The target is a GSKIP domain-containing protein, with this sequence: MDQDEHTLRIEAEEVVKEVAYAVKFVIISPNLPSTNELVYLNLETKENEEFCVELSVRGFRVVSRHFDKIENLESQCYETIYALLDNLSPGYRNTFGDTLAMKLYSIQQRQSEDASI

We start from this 92-residue minibinder: SLKERAEAFLKEKKELFKKNELTKKELIEMYEILIELIENLPDSKMSKKEKKQKVEFLKNSIKIVKKLELTQQEIIDLGIVLHGRIQWVLIQ

Backbone model:
Amino acid sequence: MDQDEHTLRIEAEEVVKEVAYAVKFVIISPNLPSTNELVYLNLETKENEEFCVELSVRGFRVVSRHFDKIENLESQCYETIYALLDNLSPGYRNTFGDTLAMKLYSIQQRQSEDASI
Amino acid sequence: SLKERAEAFLKEKKELFKKNELTKKELIEMYEILIELIENLPDSKMSKKEKKQKVEFLKNSIKIVKKLELTQQEIIDLGIVLHGRIQWVLIQ
Repeated sequence: MDQDEHTLRIEAEEVVKEVAYAVKFVIISPNLPSTNELVYLNLETKENEEFCVELSVRGFRVVSRHFDKIENLESQCYETIYALLDNLSPGYRNTFGDTLAMKLYSIQQRQSEDASI
Repeated sequence: SLKERAEAFLKEKKELFKKNELTKKELIEMYEILIELIENLPDSKMSKKEKKQKVEFLKNSIKIVKKLELTQQEIIDLGIVLHGRIQWVLIQ
């Protein structure tokens, strides 16, 4: 029971960490109540589009185009956050290469500086 | 199937993220599964030219990673980005 009741919040925390590189920001909503059955995310895409996203056992669904709001939107439910982002953010597919290259460059610079000591 | 193998692979690696136990060898395995997934995308989802460019980029990244001494945090950070991309390829 406790493990089942915590899985959606744990999933939301993992989702935030997993997609943070691909969005302007994403957090678990501080102002909407979480339950064992519902968690809400505030997400802003790199295209400057804001969303409140509902996570439930049915998946991920946009519930508002405003942070911390629940509106009666007719919106598709996606099995994964990645499918949701692929729909909401045209630039999402391109963020991986830039991010990976930047991270590798930063590591190479750090190690090059260490080696010159 | 490749999809099922990749999903099982990701579940295993996600547990290593949670435990802060992902290694450089396992990071390279994540690169390798991503390359295989890209190579198996339909041409309608990604052209042969784009596949070749993406695979070459990833193979070059592996070469760089193999030469580097990575901190644990750097391994995790790279793993998160690779995890997200593998997931994106799986939904195509």

Every structure and effect described here rests on a computed prediction of the interface, and none is measured.

We begin with E15→K, a charge reversal in the binder's first helix, where the glutamate makes no lasting contact with the target. The prediction flags this as a possible no-op for affinity. The lysine finds no partner either, so the charge here probably matters little, and the starting design remains the running best.

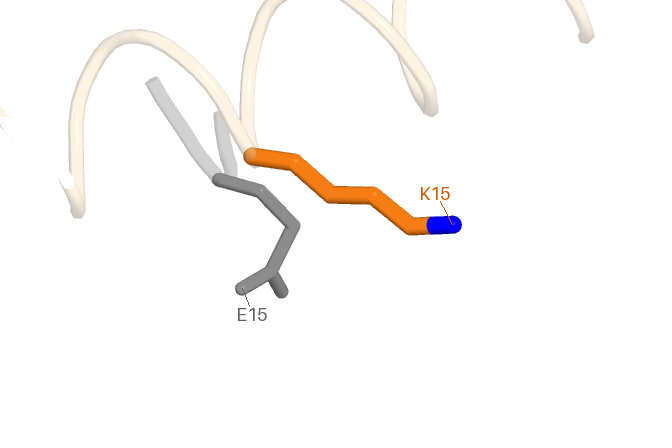
E15→K, with the old side chain gray and the new one orange; target residues are blue in close-ups, though none is near enough to draw here. Here and below, any dashes link polar atoms that lie close in one sampled model; the discussion ignores those that don't recur across predictions.

Round two is I91→S, near the end of the binder's fourth helix, where isoleucine rests against the target's Y82 and A83. Predicted binding after this replacement is far worse than that of the running best. The binder can no longer be placed reliably on the target, so we have no new contacts to read. Serine is small and polar, and the likely cost is the loss of a nonpolar contact that holds down this end of the helix.

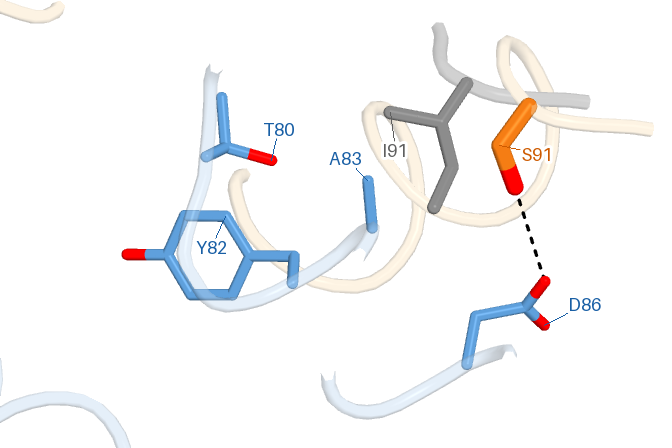
I91→S, with target residues T80, Y82, A83 and D86.

Round three, I91→T, replaces the same isoleucine beside the target's Y82 and A83. With threonine, the modelled complex seems much more loosely bound, and again its arrangement is uncertain. Threonine branches just as isoleucine does, but it is shorter and carries a hydroxyl, which suggests that branching alone cannot stand in for hydrocarbon surface.

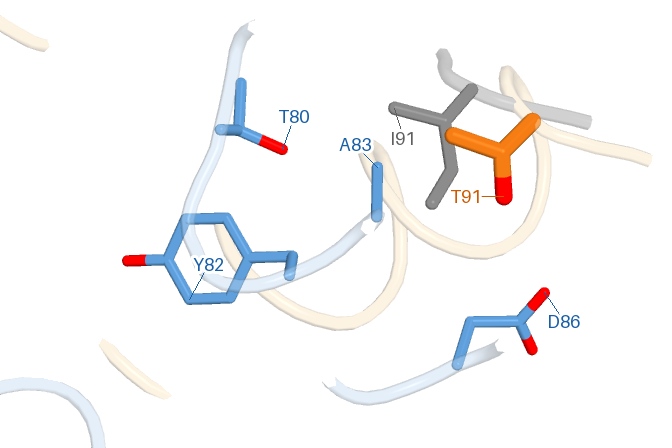
I91→T, with target residues T80, Y82, A83 and D86.

In round four we have H83→Y, at a histidine of the binder's fourth helix that lies against the target's E18. The computed flag is a possible large loss of affinity. No trustworthy binding position emerges, so contacts cannot tell us why. Perhaps the longer tyrosine does not fit the space that histidine occupies beside the glutamate.

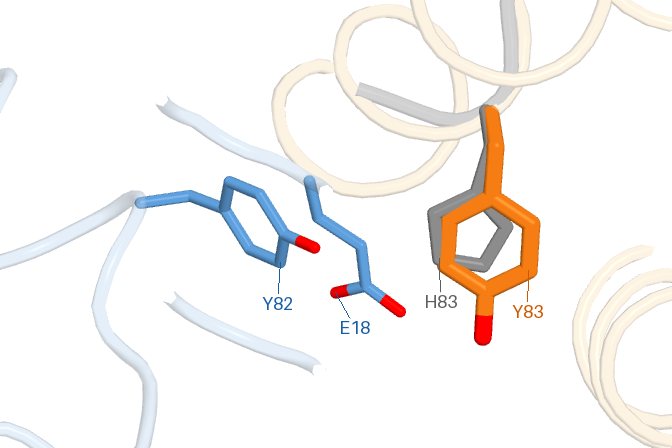
H83→Y laid onto the earlier design's pose, with target residues E18 and Y82.

Round five moves to the binder's third helix with I64→T, where isoleucine touches the target's Q108. Binding is predicted to be on par with that of the running best. Threonine keeps the contact. Notice that this is the same chemical swap as in round three, but the partner here is a polar glutamine, which plausibly accepts a hydroxyl more readily than a tyrosine ring and an alanine do.

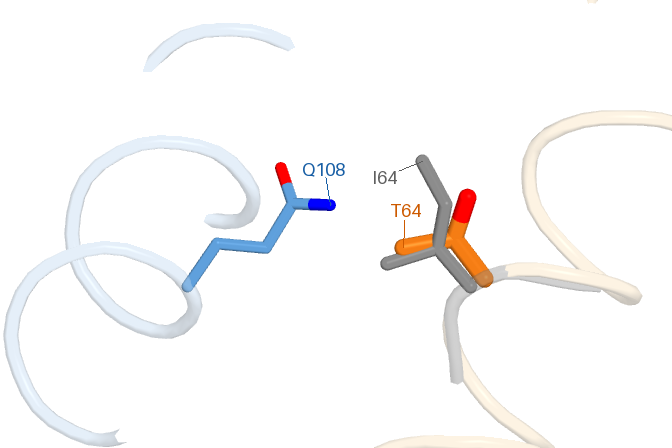
I64→T, with target residue Q108.

Round six is E69→I, in the loop before the binder's fourth helix, where the glutamate's backbone hydrogen-bonds to the target's R110 and Q111. With isoleucine, the predicted complex seems just as tightly bound. Those hydrogen bonds persist, presumably because a main-chain interaction asks little of the side chain.

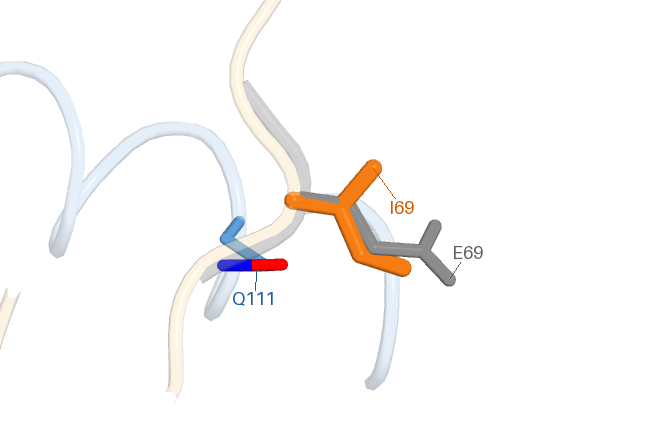
E69→I, with target residue Q111.

Round seven brings W88→R. This tryptophan in the binder's fourth helix hydrogen-bonds to the target's D86 and nestles against that residue, Y92 and R93. The prediction flags a possible large drop in affinity. Arginine does form a salt bridge with the target's D86, stays against Y92 and R93, and hydrogen-bonds to the R93 backbone. Meanwhile, the binder's R85 loses its own bond to that backbone, and its F57 loses the target's A101. The likely lesson is that a flexible, charged chain cannot replace a broad, rigid ring here, even when it gains a salt bridge. Our running best is still the starting design.

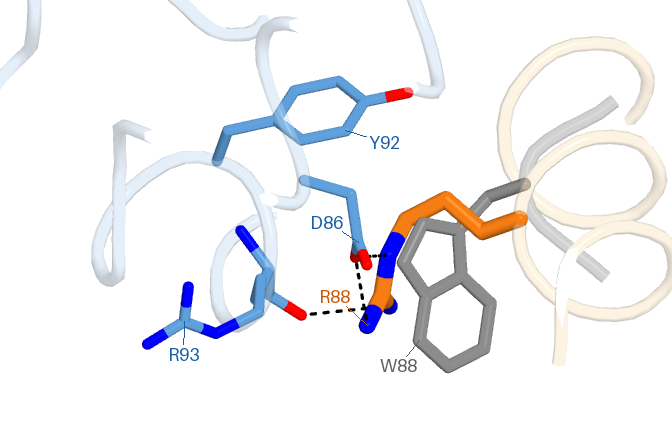
W88→R, with target residues D86, Y92 and R93.

Round eight is R85→V, one turn earlier on that helix. The arginine lies along the target's F96 and hydrogen-bonds to the backbone of its R93. Predicted binding after the replacement is better than that of the running best, so we carry valine forward. It gives up the hydrogen bond but keeps F96. The binder's V81 and L82 now reach the target's L100, and its D77 meets the target's K103. In exchange, the binder's K14, Y31 and L34 lose their contacts with the target's E14, L100 and F96, respectively. One reading is that a compact, nonpolar side chain lets the fourth helix settle closer to the target.

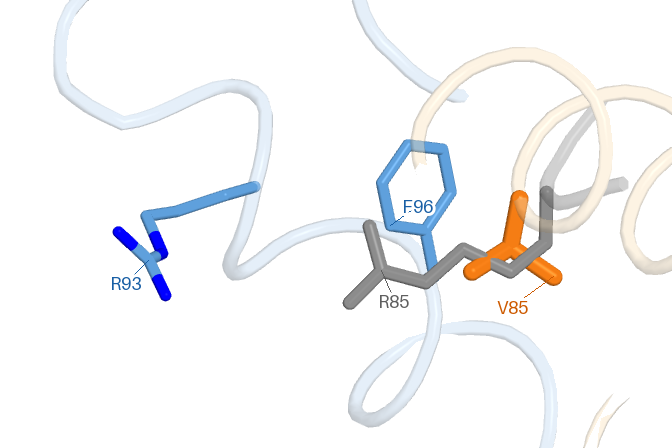
R85→V, with target residues R93 and F96.

Round nine, V85→A, trims that valine where it touches the target's F96. With alanine, the modelled complex seems more tightly bound, and this becomes the running best. A lone methyl group still reaches F96, and the binder's K14 regains its salt bridge with the target's E14. The helix apparently passes so close to the phenylalanine that extra bulk gets in the way.

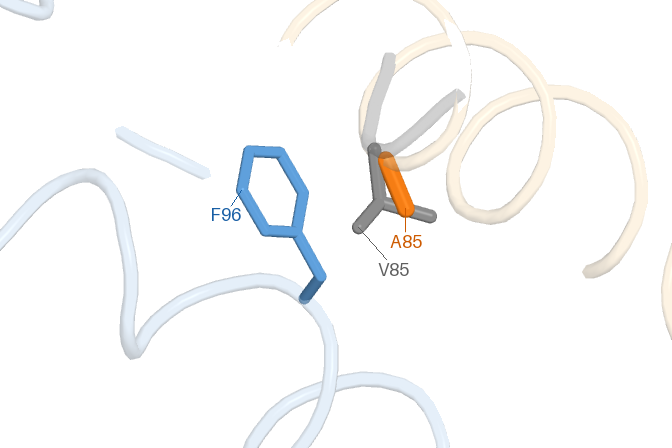
V85→A, with target residue F96.

In round ten, K18→D reverses a charge in the binder's first helix, where lysine forms a salt bridge with the target's E14. The computed flag is for little or no change in affinity. The aspartate now puts a negative charge near that glutamate, while the binder's K14 loses its bridge to the target's E18 and its I80 slips off the target's Y21. These contacts sound unfavorable and do not explain the result, although water may screen the charges. We keep the lysine.

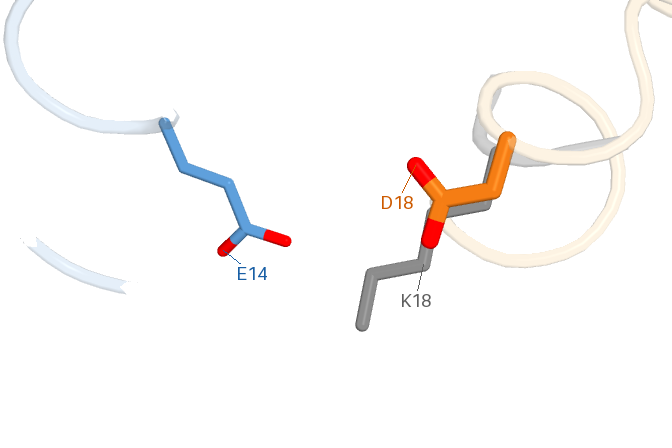
K18→D, with target residue E14.

Round eleven is A85→K, at the binder's alanine facing the target's F96. Binding is predicted to be far worse than that of the running best. Lysine touches F96 and hydrogen-bonds to the target's R93 backbone, much as arginine does. The binder's L78 gains the target's I107, but its L82 loses the target's L100 and its I91 loses the target's Y82. Taken together, the residues tried at position 85 suggest that a long, charged chain disturbs the seating of the helix by more than a hydrogen bond can repay.

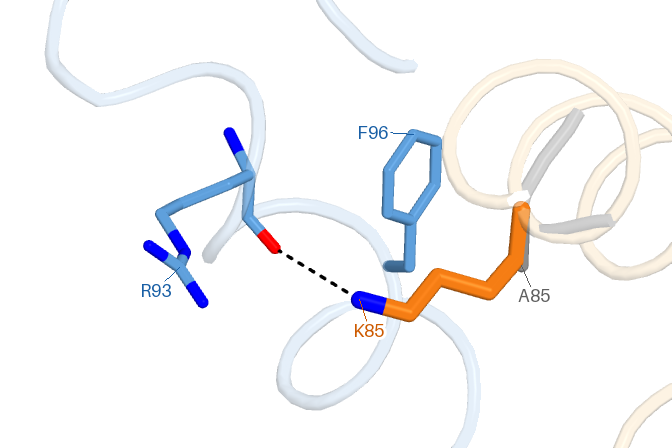
A85→K, with target residues R93 and F96.

Round twelve repeats I91→S, now with alanine at binder position 85 and the isoleucine touching the target's Y82, A83 and D86. With serine, the predicted complex seems more loosely bound. Serine only grazes the target's T80, Y82 and A83, and the binder's I80 loses the target's Y21. A new backbone hydrogen bond from the binder's K45 to the target's R93, and a contact from its K54 to the target's F96, do not make up the difference. The penalty is milder than in round two, perhaps because a better-seated helix depends less on its end.

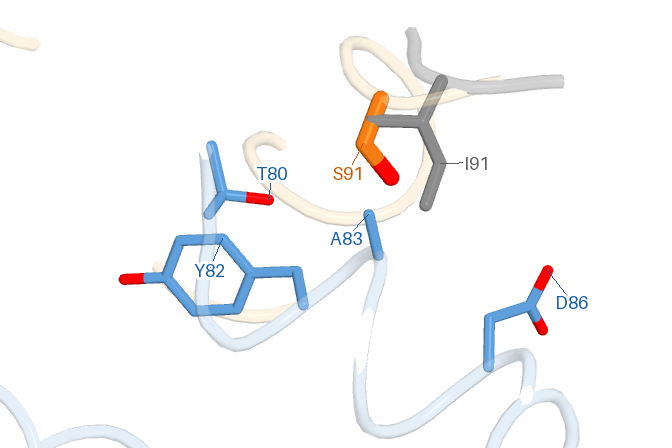
I91→S in the A85 design, with target residues T80, Y82, A83 and D86.

Round thirteen tries Y31→W in the binder's second helix, where tyrosine just brushes the target's L100 and L104. The prediction flags a possible no-op for affinity. The larger ring does settle against both leucines, and the binder's V65 also reaches the target's L104. Why the added contact brings no predicted gain is unclear, and tyrosine stays.

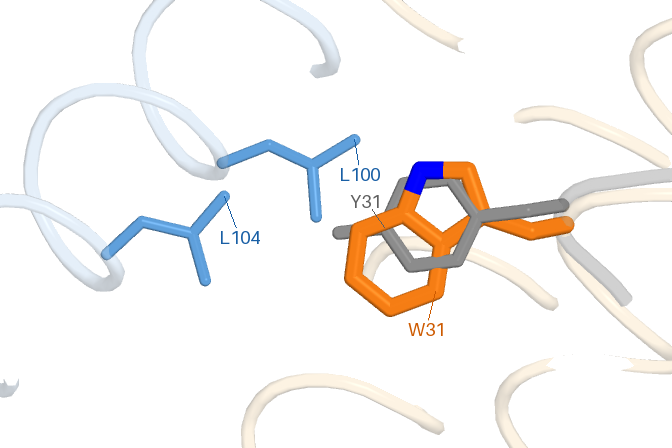
Y31→W, with target residues L100 and L104.

Round fourteen is I91→L, again at the binder's isoleucine over the target's Y82, A83 and D86. Expected binding is level with that of the running best. Leucine holds Y82 and A83 while letting go of D86. It has the same size and greasy character as isoleucine, so the exact shape seems secondary to covering that patch.

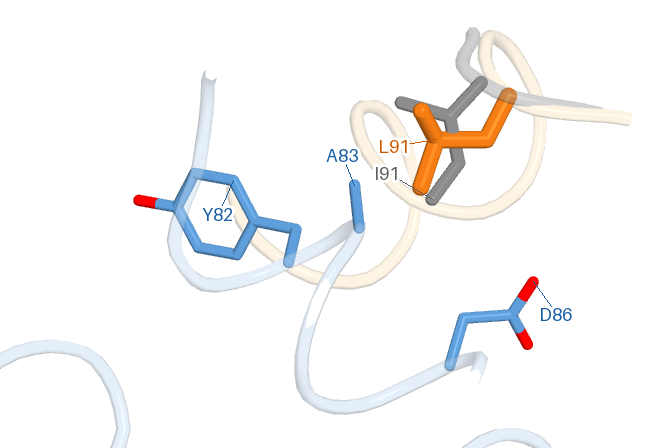
I91→L, with target residues Y82, A83 and D86.

In round fifteen, T71→S changes a binder loop residue that only skims the target's R110. With serine, the modelled complex seems as tightly bound as before. Serine has no persistent target partner, and the binder's I80 loses the target's Y21. The missing methyl group probably contributes little at this fringe of the interface.

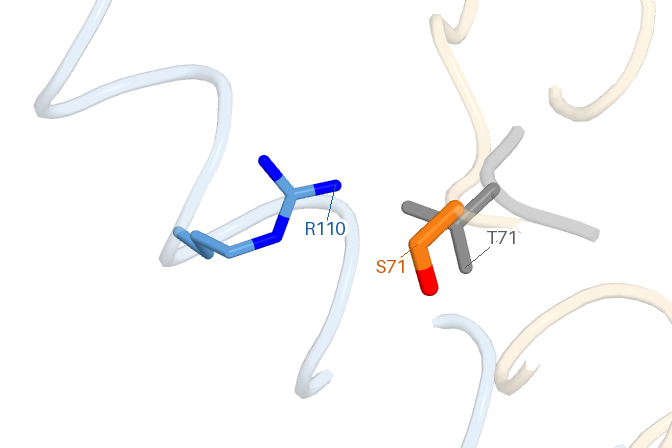
T71→S, with target residue R110.

Round sixteen, I91→V, shortens the binder's isoleucine where it meets the target's Y82, A83 and D86. The computed flag says affinity may be unchanged. Valine still covers Y82 and A83. Elsewhere, the binder's L34 touches the target's F96, its K45 backbone and K54 hydrogen-bond to the target's R93 and N94, respectively, and its I80 leaves the target's Y21. Valine has nearly the shape of threonine, which points to nonpolar character as what counts here, although those two are tested with different residues at position 85.

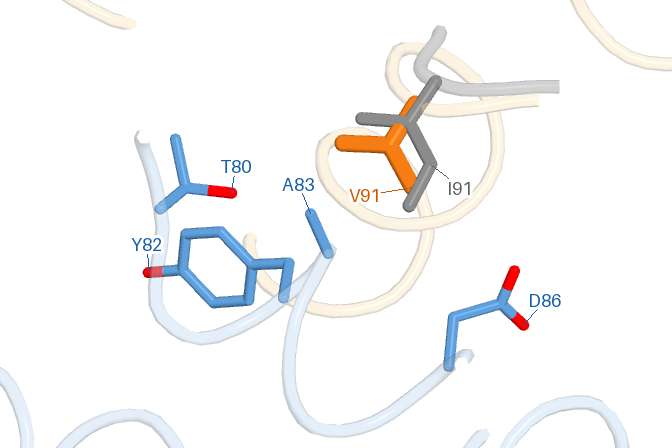
I91→V, with target residues T80, Y82, A83 and D86.

Round seventeen is F57→Q, in the binder's third helix, where the ring lies across the target's G97, L100 and A101. Predicted binding is on par with that of the running best. Glutamine makes no lasting contact, while the binder's K45 backbone bonds to the target's R93 and its V65 reaches the target's L104. Those gains may compensate, or the ring may simply matter less than its contacts suggest. We keep phenylalanine.

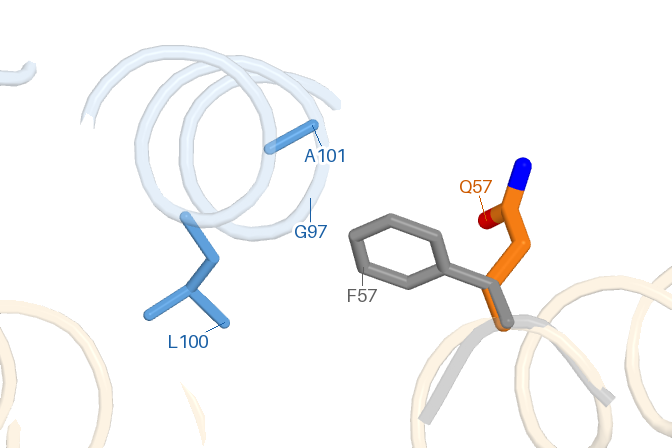
F57→Q, with target residues G97, L100 and A101.

Round eighteen returns to the binder's loop with E69→L, at the glutamate whose backbone bonds to the target's R110 and Q111. With leucine, the predicted complex seems just as tightly bound. The backbone bonds survive, and the binder's L34, K45, K54 and I80 change contacts as they do in round sixteen. As with isoleucine here, the main chain appears to do the work, and the running best stands.

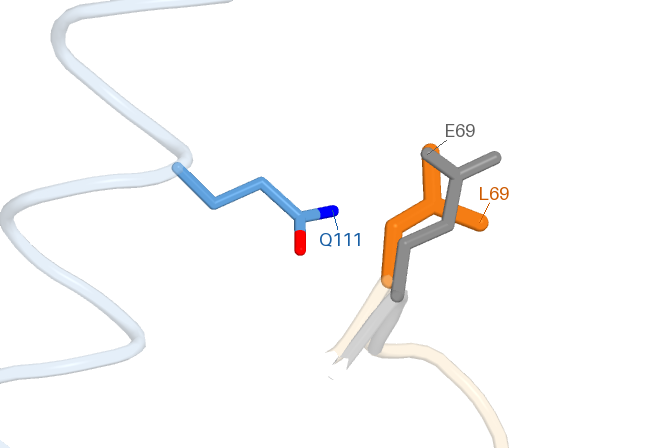
E69→L, with target residue Q111.

So the overall best is the design from round nine. It differs from the start only by R85→A, reached by way of valine, and it is predicted to bind far better, with a confidently modelled interface.

Here is its sequence: SLKERAEAFLKEKKELFKKNELTKKELIEMYEILIELIENLPDSKMSKKEKKQKVEFLKNSIKIVKKLELTQQEIIDLGIVLHGAIQWVLIQ

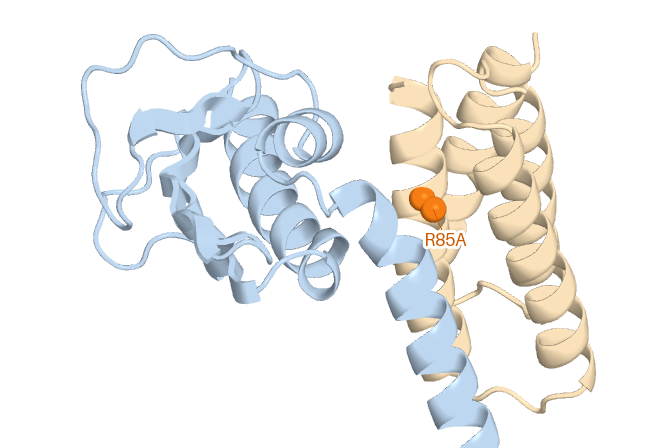
The whole final complex, with the target pale blue, the binder pale orange and the side chain changed by R85→A as orange spheres.

What, then, does this target want? The predictions favor a binder whose fourth helix lies close along the target's F96, L100 and L104, presenting the nonpolar L78, V81 and L82 and a small side chain at position 85, where alanine is the best of those tried. Farther along, they favor tryptophan at binder position 88, against the target's D86, Y92 and R93, and isoleucine, leucine or valine at 91, over the target's Y82 and A83. The binder's loop holds the target's R110 and Q111 through the backbone of residue 69, with latitude in the side chain, and the replacements tried at binder positions 15, 18, 31, 57, 64 and 71 make little predicted difference.

What the predictions would have you avoid in the binder is a long, positively charged side chain at 85, arginine in place of the ring at 88, a small polar residue at 91, and tyrosine in place of histidine at 83.